Antibody substitutions on the helical face of an HPt domain

The surface this antibody covers is mostly helical, a mix of aromatic and aliphatic side chains with polar and charged ones. It belongs to an HPt domain-containing protein from Gammaproteobacteria, and the binder is an Fv, a pair of heavy-chain and light-chain variable domains. All structures and binding effects here are computed, not measured in a laboratory.

Target sequence: MSENNVLSATTFISKRLEMKDRDGINWLIDLFINELPNYQTDLQQALTAGDGEALFLAAHKFKGSCSNLGAVSMVALCKRLEVLGRASDLEPAAIVMKNELLKEITLLKEALEQEKQQELI

Starting design: VH: EVQLVQSGAEVKKPGESLKISCKGSGYTSTTYLIGWVRQMPGKGLEWMGIIYPGSSSKRYSPSFQGQVTISADKSITTAYLQWSSLKASDTAMYYCARAPDPLLFIFDYWGQGTLVTVSS VL: DIVMTQTPLSSPVTLGQPASISCRSSQSVLGLFGLTSLSWLQQRPGQPPRLLIYKASNRASGVPDRFSGSGAGTDFTLKISRVEAEDVGVYYCMQNFPPTVTFGGGTKVEIK

Co-folded model of the target and the binder:
């Protein structure tokens, strides 16, 4: 697993130039950071219930938001969870969530916090 | 299916407090938001603010900051809009709406509205 | 602040004929995520608003295909290819890029 490119920096640089609204962008970053535990909870609840379709839907939703943010590493993890959920491969999904999900959430949070500190070009 | 059911119409006097509710059903996700919208009689729609019940994060329109309080109780899937002291100019229809994606304000379901009438 | 300007304010239309509603934003509604953050709402008389179109051109579930949205940047159009009696109401465009939501002033569609 590469540690590269947790975020696509191009997404935020272009938008900061266009909007010139640092408070608005940083508010969105904080909102998403605050929602990360809820995405994690939805995924975990699906596993606990033994519900592969719920796992797929939770992973699909999280993937959509991560794609919109340019969170490329988390998108890749979400794609794997989608496949496992649709196939109802819940033991492999539990292993992925145990070994990788919290680590990827931590990296994403750190990268987003760094993005809040970025200045306009 | 997804429904948002708002509390009933209110007739109030200036200076009274009020808390109206918006109860959701048909979904269990914690990653959604609720928006509140005002429609004054014969007028268009005005955004008041939003809340993310899962995290209690909220943001008000500048026109409504300090004028109302938005809150939620996620254990009963309910959002609230509250005034500490009503004014006659608060007479309006109030709608709640749900967006299922917290990063996209696509409001796919709307409550039936709560008519608030404030008069002496 | 983004200002959304709708024209016309009123659109009387003969049954079966097309209607076209314009919405212009004071600045681009391209969101943080490269998505056009523009929706169209329908409010029939005495009813709450209903989502018709999201992301400028996507029809919401259950919306008939006589409704279509188009546009990019700052200029957007809602078209009704054949107006029916049930289409009477007020139509709002809505900019919905977080953290803001802005509505147009509305366009009343009515049968003449």

Numbering runs sequentially along each chain and follows no antibody scheme. At the start, the heavy-chain loops reach from target W27 and L31 across to D42, K61 and S65, while the light chain meets target residues including K15, M19, L28 and N68. Each mutant is built on the best design so far and compared with it.

Heavy-chain T31, in CDR-H1, rests against target N38 and Y39 and hydrogen bonds to D42 and K61. Does T31R reduce the predicted affinity?

Result: No, it raises it, and T31R is carried forward. The arginine forms salt bridges with target E35 and D42, which probably outweigh its closeness to the positive K61. The pose also shifts: heavy-chain S29 loses its hydrogen bonds, while heavy-chain R59 pairs with target D21.

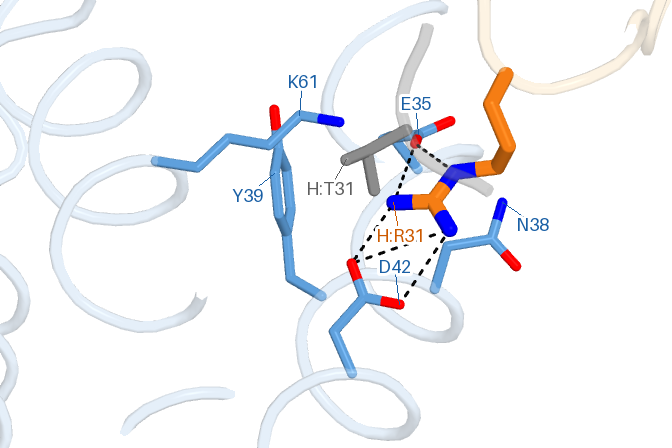
Heavy-chain T31R beside target E35, D42 and K61, with the old side chain gray, the new one orange and target residues blue. Throughout, dashed lines are the polar contacts of just the one model drawn; the discussion ignores those that don't recur across predictions.

Light-chain P99, in CDR-L3, nestles against target G24, W27 and L28. What does P99L do to binding strength?

Result: Predicted binding strength decreases, so the proline stays. Leucine still reaches target G24 and L28 but loses W27. The compact proline ring may fit beside the tryptophan, or hold the loop in shape, in a way that a longer, flexible side chain cannot.

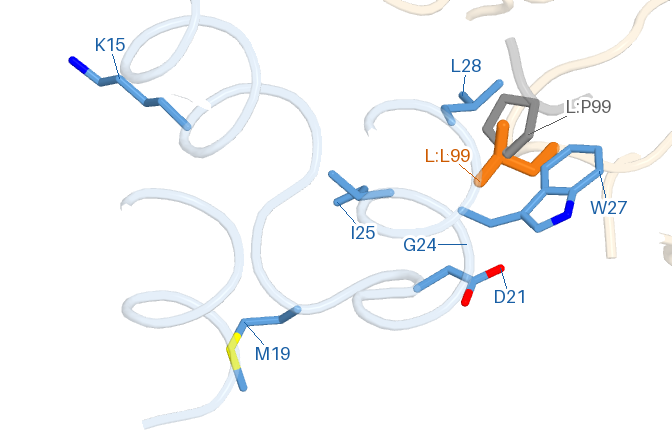
Light-chain P99L near target G24, W27 and L28.

Heavy-chain D101, in CDR-H3, hydrogen bonds to target Y39 and S65. Does D101L improve recognition of the target?

Result: No, predicted recognition worsens, and the aspartate is kept. Leucine lies against target L31 and E35, which heavy-chain P102 stops touching. A hydrocarbon side chain cannot accept hydrogen bonds from the target's hydroxyl groups, and the new packing apparently fails to compensate.

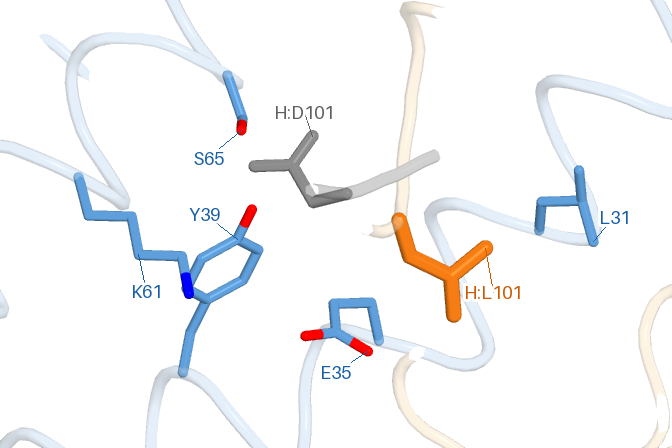
Heavy-chain D101L with target L31, E35, Y39 and S65.

Heavy-chain S55, in CDR-H2, only grazes target L31 and N34, and light-chain F33, in CDR-L1, now just brushes target S67 and G70. After heavy-chain S55T and light-chain F33L, does binding go down?

Result: No, predicted binding stays about level, and the best design so far stands. The threonine meets target N34, while the leucine finds no lasting contact. Conservative changes at lightly engaged positions may matter little, or their effects may cancel.

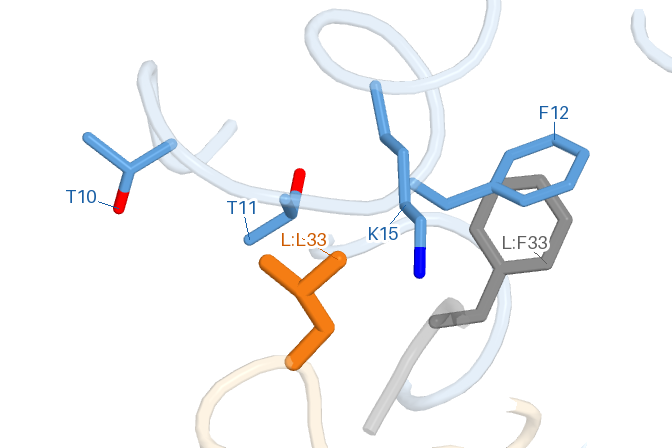
Light-chain F33L near target T11, F12 and K15, with the old binder laid onto the new pose.

Heavy-chain R31 pairs with target E35 and D42. Heavy-chain L103, in CDR-H3, sits among target L28, F32, S65, N68 and L69, and light-chain L32, in CDR-L1, currently has no stable partner. True or false: a mutant with heavy-chain R31S and L103I plus light-chain L32V would outperform the best design so far.

Result: False, it is predicted to underperform and is set aside. In a shifted pose, the serine hardly reaches the target, the isoleucine touches F32 and N68, and the valine meets K15 and M19. Losing the arginine's salt bridges is a plausible cost, though this mutant cannot separate the substitutions.

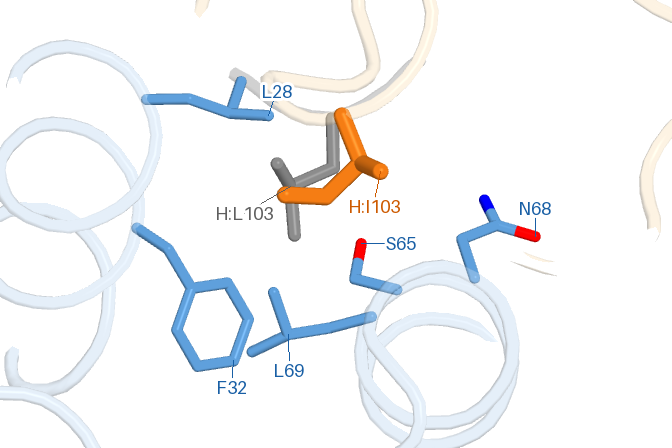
Heavy-chain L103I among target L28, F32, S65, N68 and L69.

Heavy-chain R59, in CDR-H2, forms a salt bridge with target D21 and leans on W27, while light-chain P98, in CDR-L3, touches target L28. Do heavy-chain R59N and light-chain P98Q reduce affinity?

Result: Yes, predicted affinity falls sharply, and neither is kept. The asparagine retains target W27 but has no charge to offer D21, and the glutamine contacts M19 in place of L28. Heavy-chain R31 also loses its salt bridge to target E35, so weaker charge pairing may be part of the explanation.

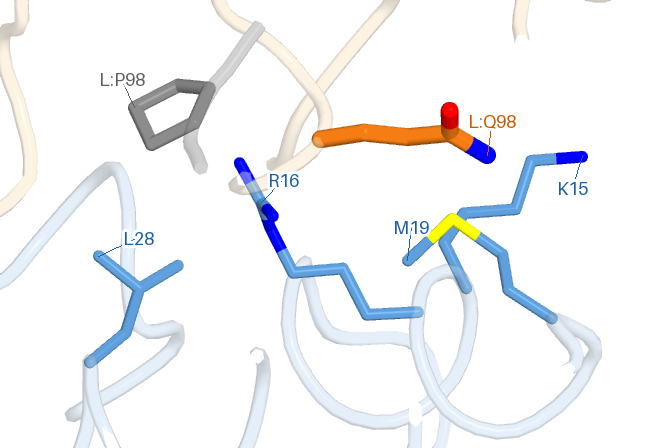
Light-chain P98Q near target K15, M19 and L28.

Heavy-chain S57, in CDR-H2, hydrogen bonds to target W27. Heavy-chain L103 occupies the site around target F32 and L69, and light-chain F97, in CDR-L3, lies along target K15. Do heavy-chain S57D and L103F with light-chain F97N improve recognition?

Result: No, computed recognition worsens, and the mutant is dropped. The aspartate trades the W27 hydrogen bond for contact with target L31. The phenylalanine stays in the site but loses target L28 and the backbone hydrogen bond to N68, and the asparagine disengages. Any of these losses could contribute.

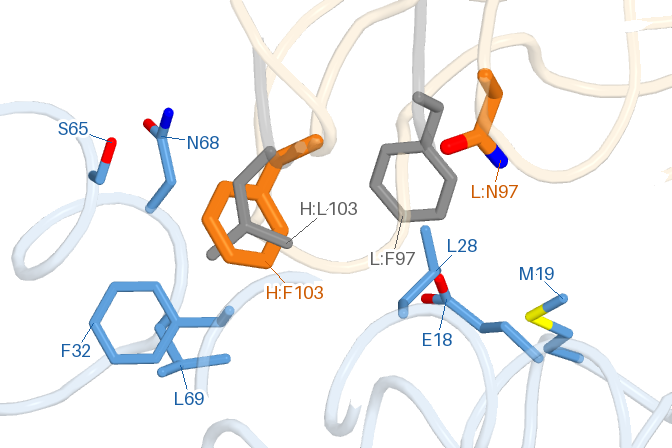
Heavy-chain L103F and light-chain F97N with target M19, L28, F32, N68 and L69.

Heavy-chain P102, in CDR-H3, rests on target L31 and E35. Light-chain L32 has no regular contact, and light-chain P98 touches target L28. After heavy-chain P102K with light-chain L32T and P98D, does binding go down?

Result: Yes, predicted binding goes down a long way, and none is retained. The lysine gains a salt bridge to target E35, but heavy-chain R31 loses its own, suggesting that they compete for the same partner. The threonine only skims target T11, and the aspartate gives up L28, a nonpolar neighbour that probably suits it poorly.

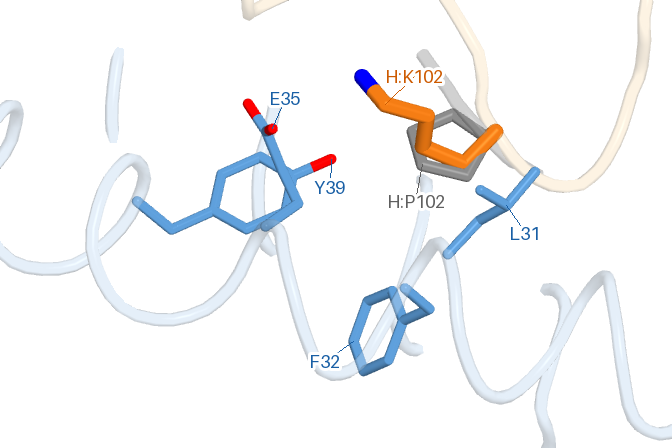
Heavy-chain P102K beside target L31, F32, E35 and Y39.

Heavy-chain R59 engages target D21 and W27, heavy-chain P102 touches target L31 and E35, and light-chain Q27, in CDR-L1, makes no lasting contact. True or false: heavy-chain R59K and P102A with light-chain Q27R would bind better than the best design so far.

Result: False, the mutant is expected to bind less well and is not adopted. The lysine preserves both partners and the new arginine reaches target E18. However, the alanine loses target E35, and the salt bridge from heavy-chain R31 to E35 breaks. The added contact seems not to repay these losses.

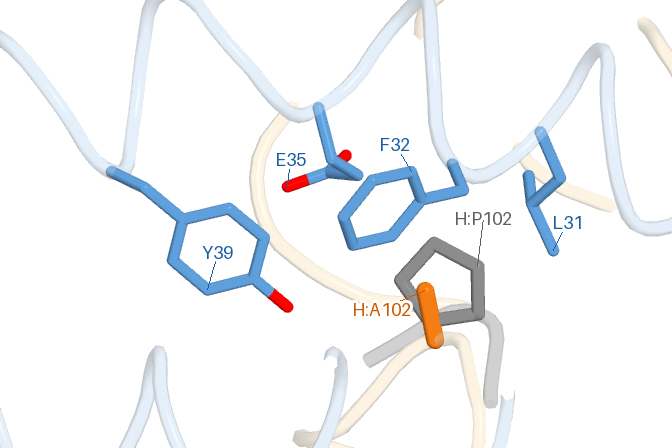
Heavy-chain P102A beside target L31, F32, E35 and Y39.

Heavy-chain L103 contacts target L28, F32, S65, N68 and L69, while light-chain F33 only brushes target S67 and G70. What is the effect of heavy-chain L103I with light-chain F33N?

Result: Predicted binding strength increases, and both are carried forward. The isoleucine holds target F32, N68 and L69, while the asparagine residue hydrogen bonds to the backbone of S67 and N68. Heavy-chain D101 and L104 also gain contacts with target N68. A better polar fit there is a likely reason, although L103I also appears in an earlier, lower-ranked mutant and neither substitution is tested alone.

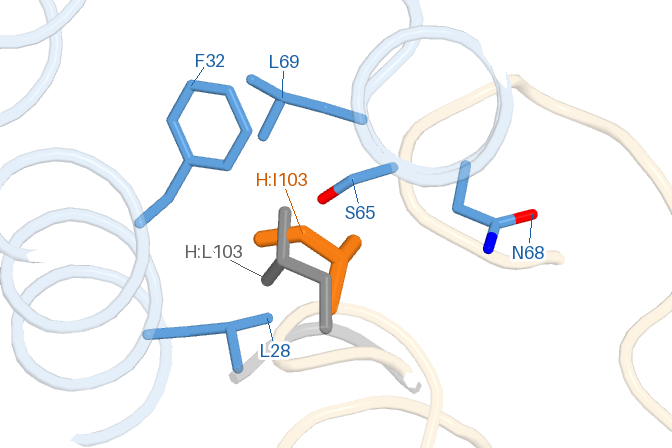
Heavy-chain L103I with target L28, F32, S65, N68 and L69.

Heavy-chain R31 pairs with target E35 and D42, heavy-chain R59 pairs with target D21, and heavy-chain I103 sits against target F32, N68 and L69. Do heavy-chain R31E, R59P and I103E reduce affinity?

Result: Yes, predicted affinity drops steeply, and the mutant is discarded. It cannot be placed reliably on the target, so there are no contacts to interpret. Chemistry suggests a cause: the arginines facing acidic residues are gone, and negative charges arrive beside an acidic patch and in a largely nonpolar site.

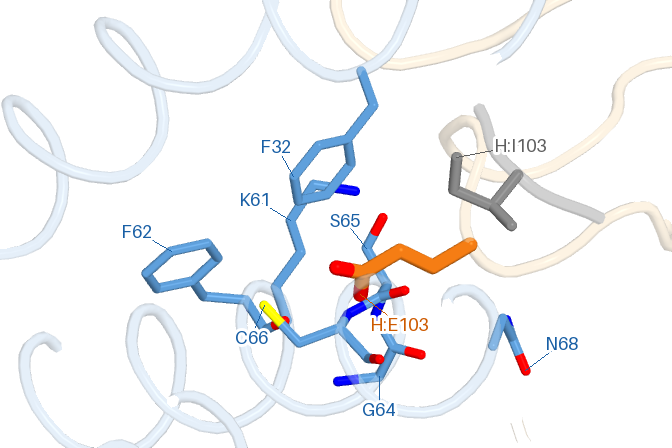
Heavy-chain I103E near target F32, S65 and N68, with the mutant laid onto the earlier design's pose.

Light-chain K55, in CDR-L2, hydrogen bonds to target N68. How does K55E affect binding strength?

Result: Modelled binding strength decreases, so the lysine stays. The glutamate finds no steady partner, the pose shifts, and heavy-chain D101 and I103 lose contacts with target N68. The cost may come from this wider disturbance after the charge reversal more than from the lysine's own hydrogen bond.

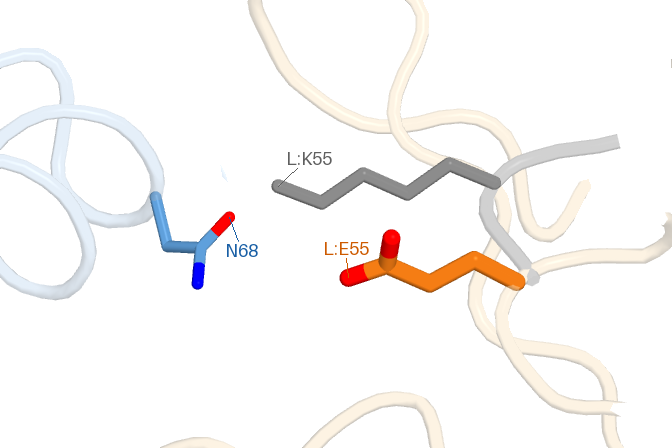
Light-chain K55E beside target N68.

Heavy-chain S57 hydrogen bonds to target W27, and light-chain P99 now fits against target M19, G24 and W27. Do heavy-chain S57L and light-chain P99M improve recognition?

Result: No, predicted recognition becomes far worse, and both are rejected. The leucine touches target W27 and D30 without the hydrogen bond, and the methionine contacts W27 and L28 but leaves M19 and G24. Heavy-chain P100 also loses its backbone hydrogen bond to target K61. Together with light-chain P99L, this suggests that compact residues suit these positions.

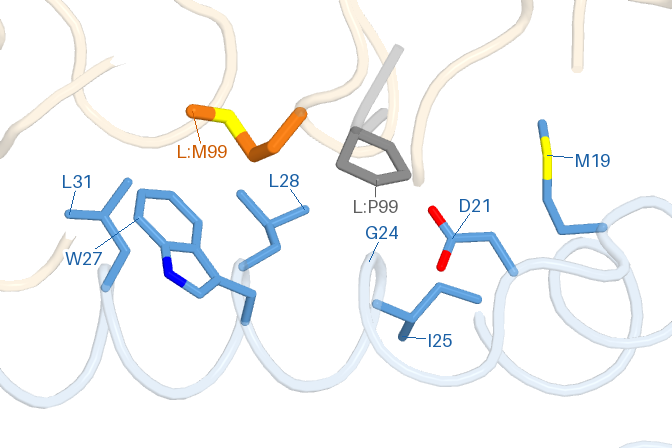
Light-chain P99M near target M19, G24, W27 and L28.

In CDR-H3, heavy-chain P100 makes a backbone hydrogen bond to target K61, and heavy-chain F105 lies against target W27 and L28. After P100R and F105V, does binding go down?

Result: Yes, computed binding falls greatly, and the best design so far is unchanged. The arginine puts a positive charge next to target K61, and the smaller valine no longer holds W27 or L28. Repulsion and lost nonpolar contact could both be responsible.

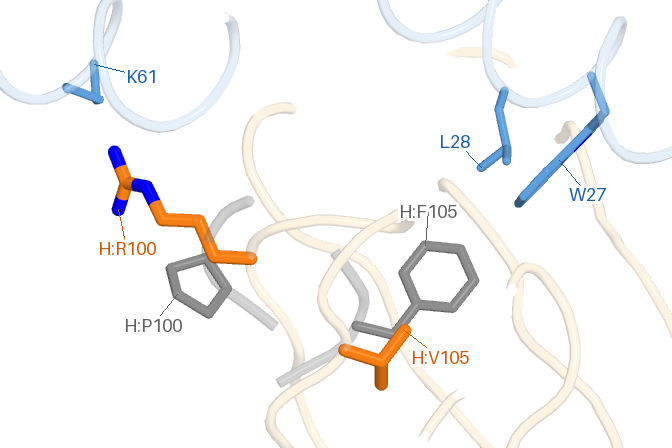
Heavy-chain P100R and F105V with target W27, L28 and K61.

Heavy-chain S55 just grazes target N34, heavy-chain P102 now touches only target L31, and heavy-chain F105 meets target W27 and L28. True or false: heavy-chain S55F, P102I and F105W would outperform the best design so far.

Result: True, the mutant is predicted to bind better, and all three are kept. The phenylalanine covers target L31, N34 and E35, the isoleucine reaches L31, F32 and E35, and the tryptophan rests on W27. Fuller packing around target L31 probably outweighs the lost hydrogen bond from light-chain K55 to target N68, though no single substitution can take the credit.

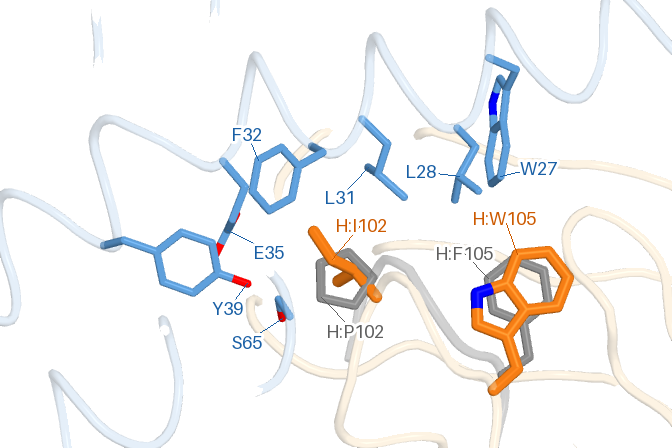
Heavy-chain P102I and F105W with target W27, L28, L31, F32 and E35.

This mutant is the best design overall, with a confidently modelled interface and far better predicted binding than the start. It carries heavy-chain T31R, S55F, P102I, L103I and F105W, together with light-chain F33N.

Final design: VH: EVQLVQSGAEVKKPGESLKISCKGSGYTSTRYLIGWVRQMPGKGLEWMGIIYPGFSSKRYSPSFQGQVTISADKSITTAYLQWSSLKASDTAMYYCARAPDIILWIFDYWGQGTLVTVSS VL: DIVMTQTPLSSPVTLGQPASISCRSSQSVLGLNGLTSLSWLQQRPGQPPRLLIYKASNRASGVPDRFSGSGAGTDFTLKISRVEAEDVGVYYCMQNFPPTVTFGGGTKVEIK

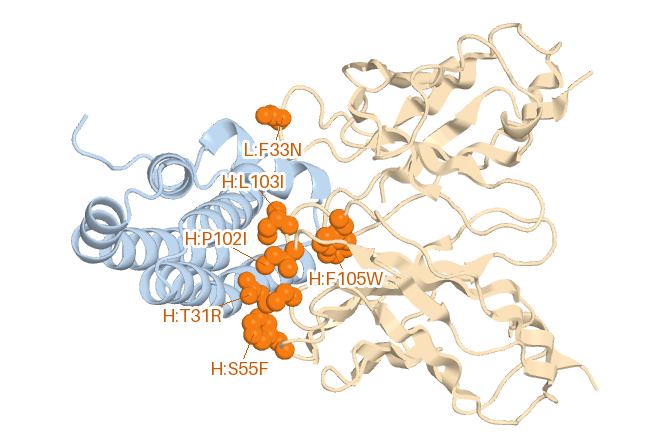
The final complex, with the target pale blue, the binder pale orange and side chains that differ from the start as orange spheres.

The predictions favor a binder that covers target W27, L28, L31, F32 and L69 with nonpolar side chains. The heavy chain does most of this, with isoleucines at 102 and 103 and aromatic rings at 52, 55 and 105. Light-chain P98 and P99 add compact contacts with target L28, M19 and G24, and light-chain F97 lies along target K15.

Around that patch, they favor matched charges and hydrogen bonds: heavy-chain R31 facing target E35 and D42, heavy-chain R59 facing target D21, and heavy-chain D101 bonding to target S65 and N68. Light-chain N33 belongs to a favored pair of substitutions, although it is not among the final modelled contacts.

Single substitutions argue against leucine at heavy-chain 101 or light-chain 99, and against glutamate at light-chain 55. The combined mutants argue more tentatively against removing either heavy-chain arginine, replacing heavy-chain S57 or light-chain P98, shrinking heavy-chain 105, or putting positive charge at heavy-chain 100 or 102 or negative charge at heavy-chain 103.